Substitutions in a minibinder against a Polynucleobacter TolC family protein

Target, a TolC family protein from Polynucleobacter (possibly a single domain of it): MEDYAETSHPSLKSSALQLEAARKGVDLAKKAYLPDFQVIGSSFTPRGPFSANNGAMYYQFELDLIIPLYFFTKEKYGVEQAQRNQAAAEAGNISNRQQIVLAVNSAYATYEQAKSQAQFLKERQVPQADAAYKVGLTQYSNNGQGFNDLLTAQTQLRSLEVQLALAESNLLQAQAVLLVTSGKEPF

Starting binder: HKKDKKKLIEKDKKNQAILKKIKQLIKQIVKLEILILRSKNPKQNIYLQKMIQKLQKKLFKLIKKLM

In silico complex, binder last:
């Protein structure tokens, strides 16, 4: 696996300039993603059926987890990409085969994580939320009760669908980074 | 009963439209990020980063609307 990336790797021609642009982009992205997520998420959830499933902490976690996780993952990915590009560029020397191998291994681990997260959302979490919504819809249609539970299930399903779209985006980006880092050409 | 169900269906239809816009916007952002990854032009990359920031602001507003 490490042997694939060794010498077929294209020379890193403009990596210093690319790294400078990526660093500024990371700085701007960090400003866009930091901080004030508590103001939005803590205001109000509708009064859901807290006692139905017994857990007093669900509504704020769902909103906060969705937004911070995506933005932090994207920021972290951008920073890791810039660091890998810098290491490869500065190591344009012949003696830096090990650095290229380490960068490929790191990009592969990032790709695998992104793949697992997208797969878990697509195959487990979204279908489970969809099923819960459909059960709630059927129960409401049959006896007219549980409208608030149905709204909560719908909101959860929509939230997870957004997370899936973001996770699939992250996977495509991680795949592109892996291919570039491995020296397999831009595709 | 029927009034509440009709209201729910209308809300779901509106939310599906918002979700579709969110997906399209995410797709645009990913395309720009991949362009930055492949681009050798640092001035173009700065411009693309600014475009990405604008799209991310739009995306955040749409996500808030869905909630």
């Amino acid at each position: 696996m490490e042997d694939y990336a060794e010498t077929s790797h294209p020379s890193l021609k403009s990596s210093a300039l690319q790294l400078e642009a990526a660093r500024k982009g990371v700085d701007l992205a960090k400003k866009a993603y930091l901080p004030d997520f508590q103001v939005i998420g803590s205001s109000f959830t509708p009064r859901g059926p807290f006692s139905a499933n017994n857990g007093a902490m669900y509504y704020q976690f769902e909103l906060d987890l969705i937004i911070p996780l995506y933005f932090f993952t994207k920021e972290k990915y951008g920073v890791e990409q810039a660091q890998r590009n810098q290491a490869a560029a500065e190591a344009g020397n012949i003696s830096n085969r090990q650095q290229i191998v380490l960068a490929v291994n790191s990009a592969y681990a990032t790709y695998e994580q992104a793949k697992s997260q997208a797969q878990f959302l697509k195959e487990r979490q979204v279908p489970q939320a969809d099923a819960a919504y459909k059960v709630g819809l059927t129960q409401y249609s049959n006896n007219g009760q549980g409208f608030n539970d149905l709204l909560t299930a719908q909101t959860q399903l929509r939230s997870l669908e957004v997370q899936l779209a973001l996770a699939e985006s992250n996977l495509l980006q991680a795949q592109a980074v892996l291919l570039v880092t491995s020296g397999k050409e831009p595709f | 009963h029927k009034k509440d169900k009709k209201k729910l269906i209308e809300k779901d239809k509106k939310n599906q439209a918002i979700l579709k816009k969110i997906k399209q916007l995410i797709k645009q952002i990913v395309k720009l990020e991949i362009l930055i990854l492949r681009s050798k032009n640092p001035k173009q990359n700065i411009y693309l980063q600014k475009m990405i920031q604008k799209l991310q602001k739009k995306l955040f507003k749409l996500i808030k609307k869905l909630m």

All complex structures were predicted, and every effect on binding was computed from them rather than measured.

Ile26Leu, in the binder's first helix, was expected to enhance affinity greatly. Isoleucine had rested against the target's Ala165 and Leu166; leucine kept both and also reached Ser169, and the pose shifted. The two side chains are equally large, but leucine branches farther from the backbone and is better suited to a helix, so it probably fitted more closely over these small target residues. This variant became the running best.

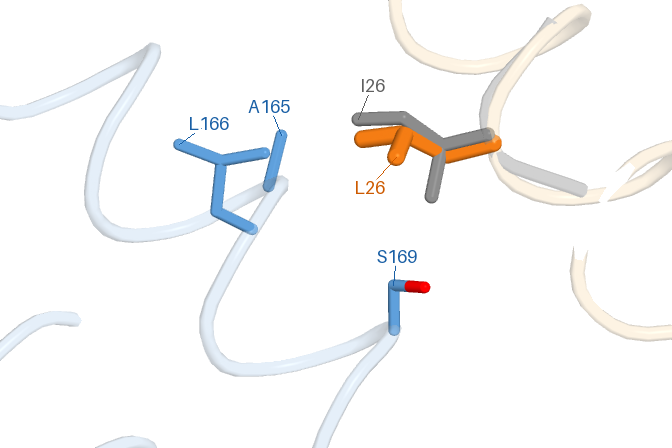
Ile26Leu by the target's Ala165, Leu166 and Ser169, with the old binder laid onto the new pose, the old side chain gray, the new one orange and target residues blue. In every panel, a dashed line is a polar contact in that particular model; some don't hold up in repeat predictions, and the text doesn't count them.

Leu26Phe, at the same position, was expected to reduce affinity sharply. Where leucine had met the target's Ala165, Leu166 and Ser169, the phenylalanine variant could not be placed reliably. A rigid aromatic ring may have been too bulky for the space between the helices, suggesting that shape mattered as well as hydrophobicity. Leu26 stayed.

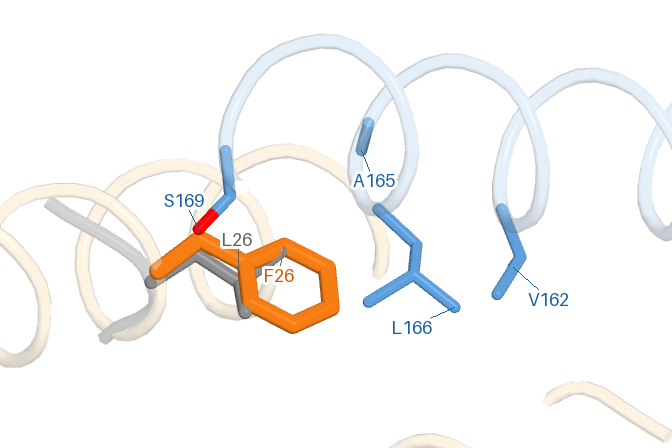
Leu26Phe near the target's Val162, Ala165, Leu166 and Ser169.

Asn45Ile, in the binder's second helix, left predicted affinity about the same. The pose moved, but neither the polar amide nor its hydrophobic replacement made lasting contact with the target. The substitution was not kept.

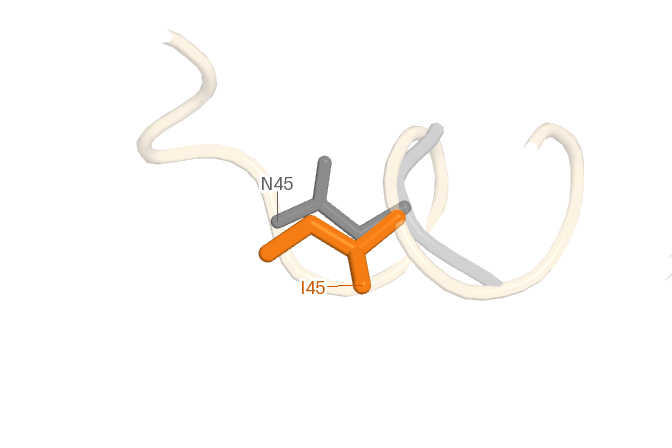
Asn45Ile with the old binder laid onto the new pose and no target residue near enough to draw.

The combination of Asp12Leu, Ile34Leu and Lys40His was expected to hurt badly. In the running best, Asp12 formed a salt bridge with the target's Arg158, Ile34 lay against the target's Ala176, Pro186 and Phe187, and Lys40 sat in a loop without a persistent partner. The variant had no dependable binding arrangement. Removing the charge opposite Arg158 was a plausible cause, but could not be separated from the other changes. All were dropped.

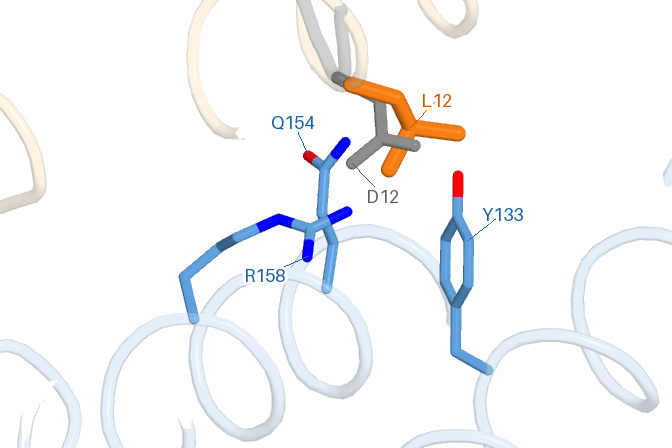
Asp12Leu by the target's Tyr133, Gln154 and Arg158, with the variant laid onto the earlier design's pose.

With Arg38Gln, near the end of the first helix, little change in affinity was expected. Arginine had made a salt bridge to the target's Glu185 and leaned on Pro186 and Phe187. The shorter, neutral glutamine retained only Pro186, in a shifted pose. That salt bridge therefore seemed dispensable, perhaps because charge pairs at the rim of an interface compete with water. The running best kept Arg38.

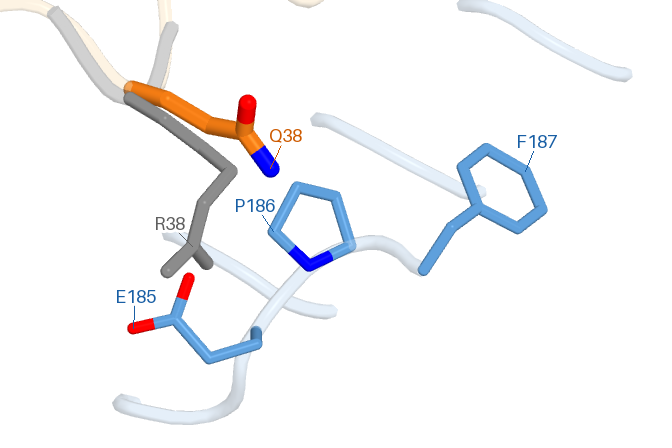
Arg38Gln beside the target's Glu185, Pro186 and Phe187.

A variant carrying Ile22Met, Leu26Ser and Lys40Leu was expected to reduce affinity severely. Ile22 had only grazed the target's Val162, and Lys40 had no regular contact, whereas Leu26 covered the target's Ala165, Leu166 and Ser169. After the substitutions, the binder's placement was uncertain. Small, polar serine could hardly supply leucine's nonpolar surface, which made it the likeliest cause, although it was not tested alone. The variant was discarded.

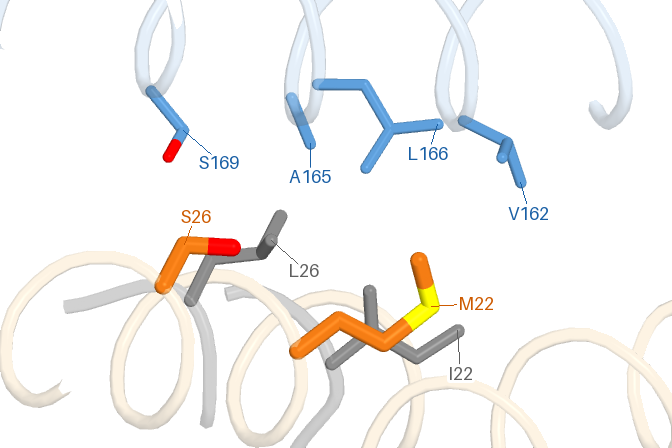
Leu26Ser and Ile22Met near the target's Val162, Ala165, Leu166 and Ser169.

Together, Leu37Met, Pro42His and Met67Ser were expected neither to help nor to hurt. The pose shifted, and the longer methionine at 37 added the target's Val180 to leucine's contacts with Ala176 and Val177. Binder position 42, in the second helix, stayed clear of the target. At the binder's C-terminus, Ser67 made a backbone hydrogen bond to the target's Thr155, where Met67 had lacked a stable contact. These additions brought no net predicted benefit, and none was adopted.

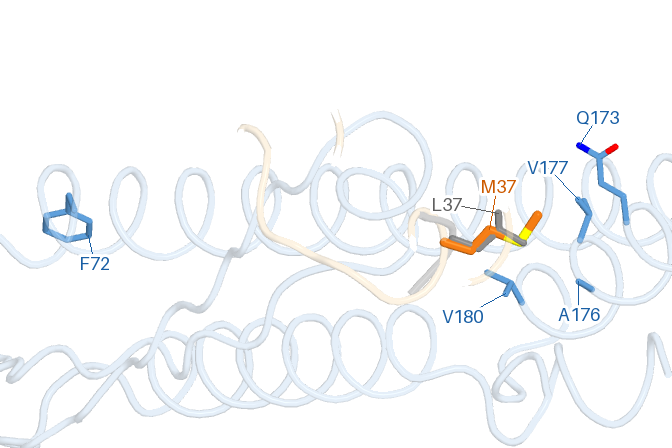
Leu37Met among the target's Phe72, Gln173, Ala176, Val177 and Val180.

For Asp12Trp with Lys40Glu and Gln56Lys, the expectation was a large reduction in affinity. Aspartate's salt bridge to the target's Arg158 disappeared, the pose changed, and tryptophan only brushed the target's Tyr133 and Gln154. Binder positions 40 and 56 had no lasting contacts before or after. Both variants that replaced Asp12 had fared poorly, consistent with a need for its negative charge, but both also altered Lys40. The running best was unchanged.

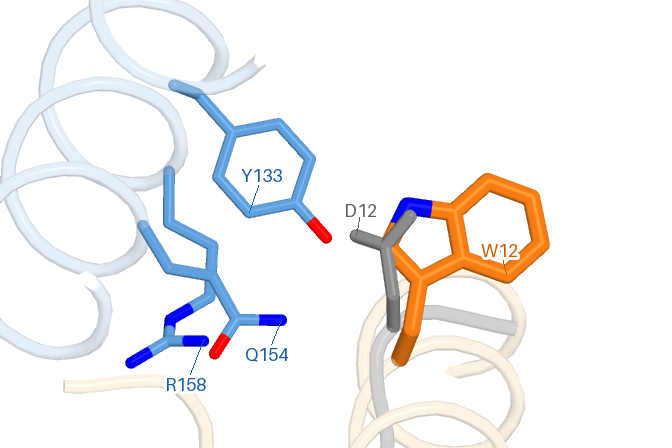
Asp12Trp facing the target's Tyr133, Gln154 and Arg158.

His1Leu, at the binder's N-terminus, made no appreciable difference to expected affinity. Histidine had touched the target's Ser141 and Gly144, while leucine, in a shifted pose, touched Tyr140 and Gly144. A chain end is often mobile and may have traded one surface contact for another at little cost. His1 was retained.

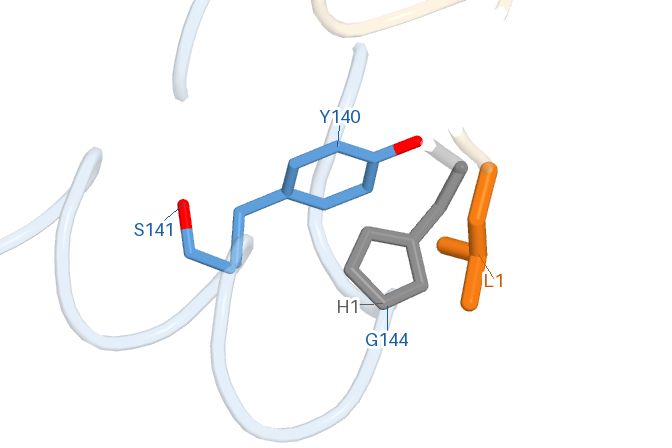
His1Leu next to the target's Tyr140, Ser141 and Gly144.

Leu37Met on its own was expected to leave affinity essentially unchanged. Methionine again preserved the contacts with the target's Ala176 and Val177 and extended to Val180. This nonpolar patch appeared to accept either side chain, with methionine's extra reach possibly offset by the cost of ordering a more flexible chain. Leucine remained in place.

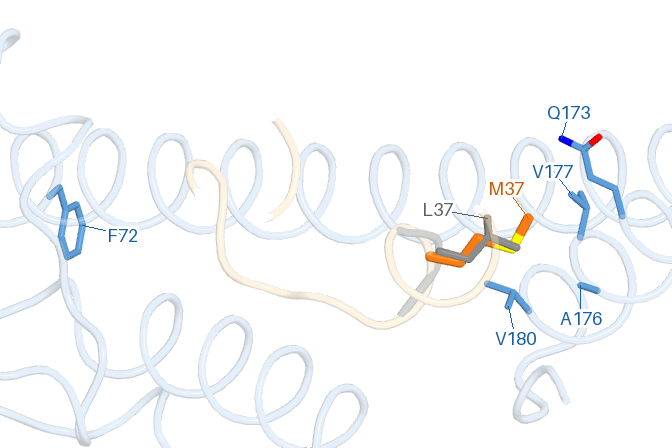
Leu37Met alone, by the target's Phe72, Gln173, Ala176, Val177 and Val180.

Leu37Val, Lys40Glu and Leu59Phe in combination were expected to hurt considerably. Of the original residues, only Leu37 had consistently engaged the target, at Ala176 and Val177, and the variant gave no trustworthy arrangement from which to read new contacts. Valine is shorter than leucine or methionine and less favorable in a helix, so it may have fallen short of the patch. The charge reversal at 40 or the added bulk at 59 could also have contributed. None was carried forward.

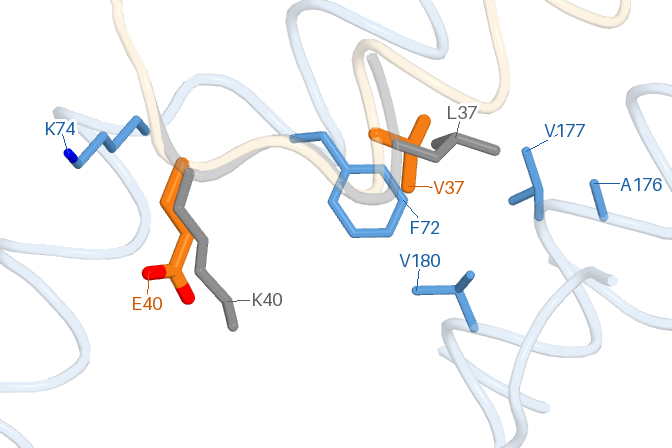
Leu37Val and Lys40Glu near the target's Lys74, Ala176, Val177 and Val180, with the variant laid onto the earlier design's pose.

Reduced affinity was expected from Gln16Met, Leu26Thr and Asn45Tyr. Threonine made only glancing contact with the target's Ala165, Leu166 and Ser169, where leucine had sat snugly. Met16 lay more fully against the target's Arg158 than glutamine had, and position 45 remained out of contact. In the shifted pose, the binder's Lys11, Asp12 and Ile22 gained contacts with the target's Leu151, Gln154 and Val162, respectively. A short, polar residue at 26 probably cost more than these gains returned, though its effect was not isolated. The variant was set aside.

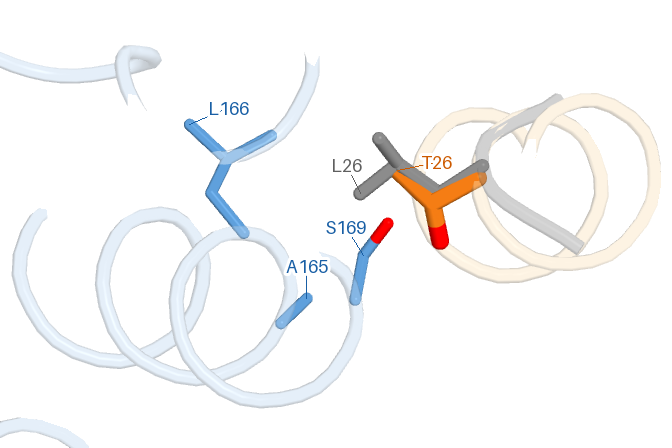
Leu26Thr by the target's Ala165, Leu166 and Ser169, with the old binder laid onto the new pose.

Glu33Tyr, Leu35Met and Gln44Phe were jointly expected to enhance affinity. Glutamate at 33, in the first helix, had scarcely reached the target's Gln173, whereas tyrosine settled against both Gln173 and Val177. Its ring could cover nonpolar surface that a carboxylate suits poorly. Binder positions 35 and 44 had no sustained target contact in either form. The pose also adjusted, bringing the binder's Asp12, Gln16 and Ile22 against the target's Gln154, Arg158 and Val162, respectively. Tyr33 offered the most direct explanation, but no variant separated it from its companions. All three substitutions entered the running best.

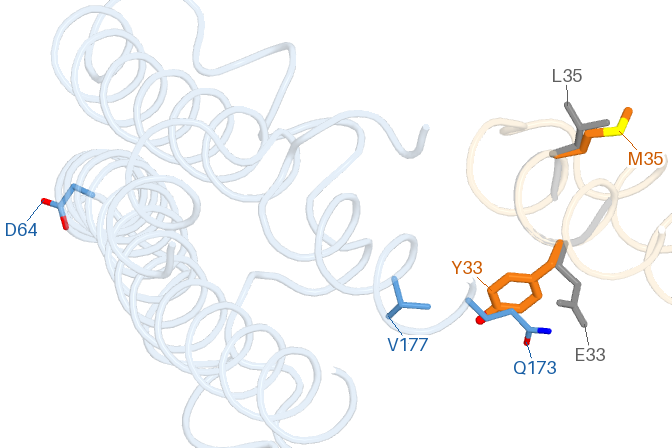
Glu33Tyr and Leu35Met with the target's Asp64, Gln173 and Val177.

Leu59Tyr, in the second helix, was expected to hurt. Leucine had lightly touched the target's Leu166, while tyrosine met the target's Phe61 instead. As the pose moved, the binder's Lys64 picked up the target's Tyr58, but the binder's Leu37 lost the contact it had by then made with the target's Val180. The larger ring may have drawn the binder toward a neighboring surface at the expense of its main fit. Leu59 was kept.

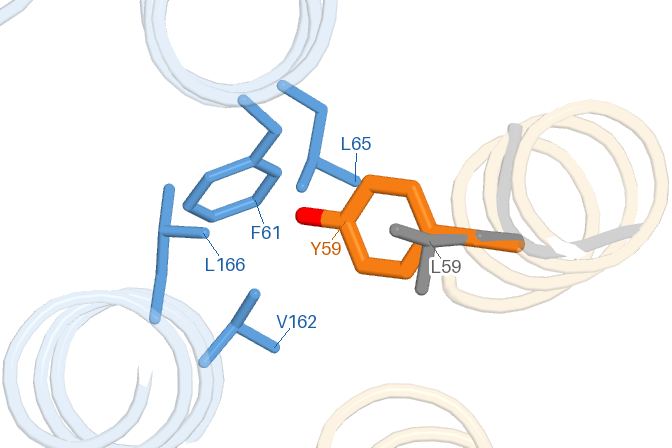
Leu59Tyr among the target's Phe61, Leu65, Val162 and Leu166, with the old binder laid onto the new pose.

Leu8Ile, early in the first helix, was expected to have little effect. Isoleucine kept leucine's contacts with the target's Phe147 and Leu150 and the backbone hydrogen bond to Gln154, but lost side-chain packing with Leu151 and Gln154. With the accompanying shift, the binder's Asp4 and Lys5 gained the target's Tyr140 and Ser141, while its Asp12, Ile22 and Arg38 lost contacts with the target's Gln154, Val162 and Phe187. Gains and losses apparently balanced, and the substitution was not taken up.

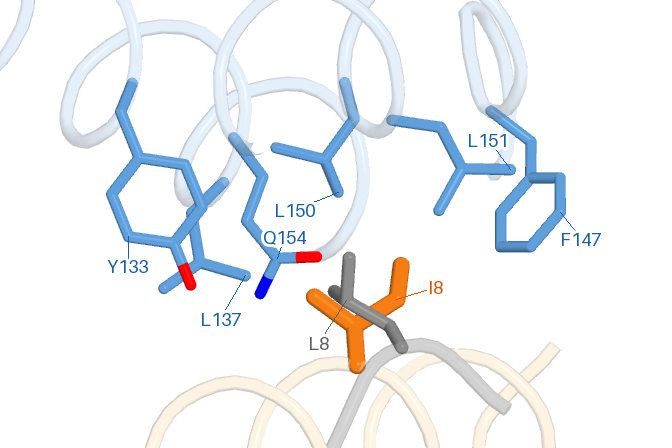
Leu8Ile by the target's Phe147, Leu150, Leu151 and Gln154.

The best design overall carried Ile26Leu, Glu33Tyr, Leu35Met and Gln44Phe. Its interface was confidently modelled, and its affinity was expected to be much higher than that of the starting binder.

Final binder: HKKDKKKLIEKDKKNQAILKKIKQLLKQIVKLYIMILRSKNPKFNIYLQKMIQKLQKKLFKLIKKLM

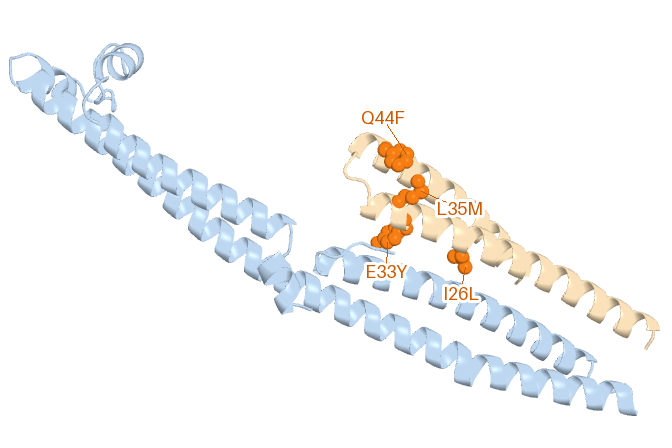
The whole final complex, with the target pale blue, the binder pale orange and side chains that differ from the start as orange spheres.

For this target, the predictions favored a long binder helix laying mostly aliphatic side chains along the target's helical surface. The clearest preference was for leucine at binder position 26, over the target's Ala165, Leu166 and Ser169. Isoleucine and phenylalanine were much poorer there, and serine and threonine appeared only in variants expected to hurt. On either side, the binder's Leu19 and Ile22 covered the target's Val162, and Val30 covered Ser169 and Leu172, supported by Ile63 and Leu66 from the binder's second helix.

Toward one end, the predictions favored leucine or isoleucine at binder position 8, against the target's Phe147 and Leu150, and probably an acidic residue at 12, opposite the target's Arg158. Toward the other, they favored leucine or methionine at 37, over the target's Ala176 and Val177, and tyrosine at 33, against Gln173 and Val177, although that tyrosine was tested only in combination. The binder's Ile34 rested on the target's Pro186 and Phe187, and binder positions 1, 38 and 45 tolerated the single substitutions tried. The predictions argued against an aromatic ring at 26 or 59 and, less certainly, against shortening position 37 or removing the charge at 12. Every variant that replaced the binder's Lys40 also fared badly, but always alongside other changes, so its role remained unresolved.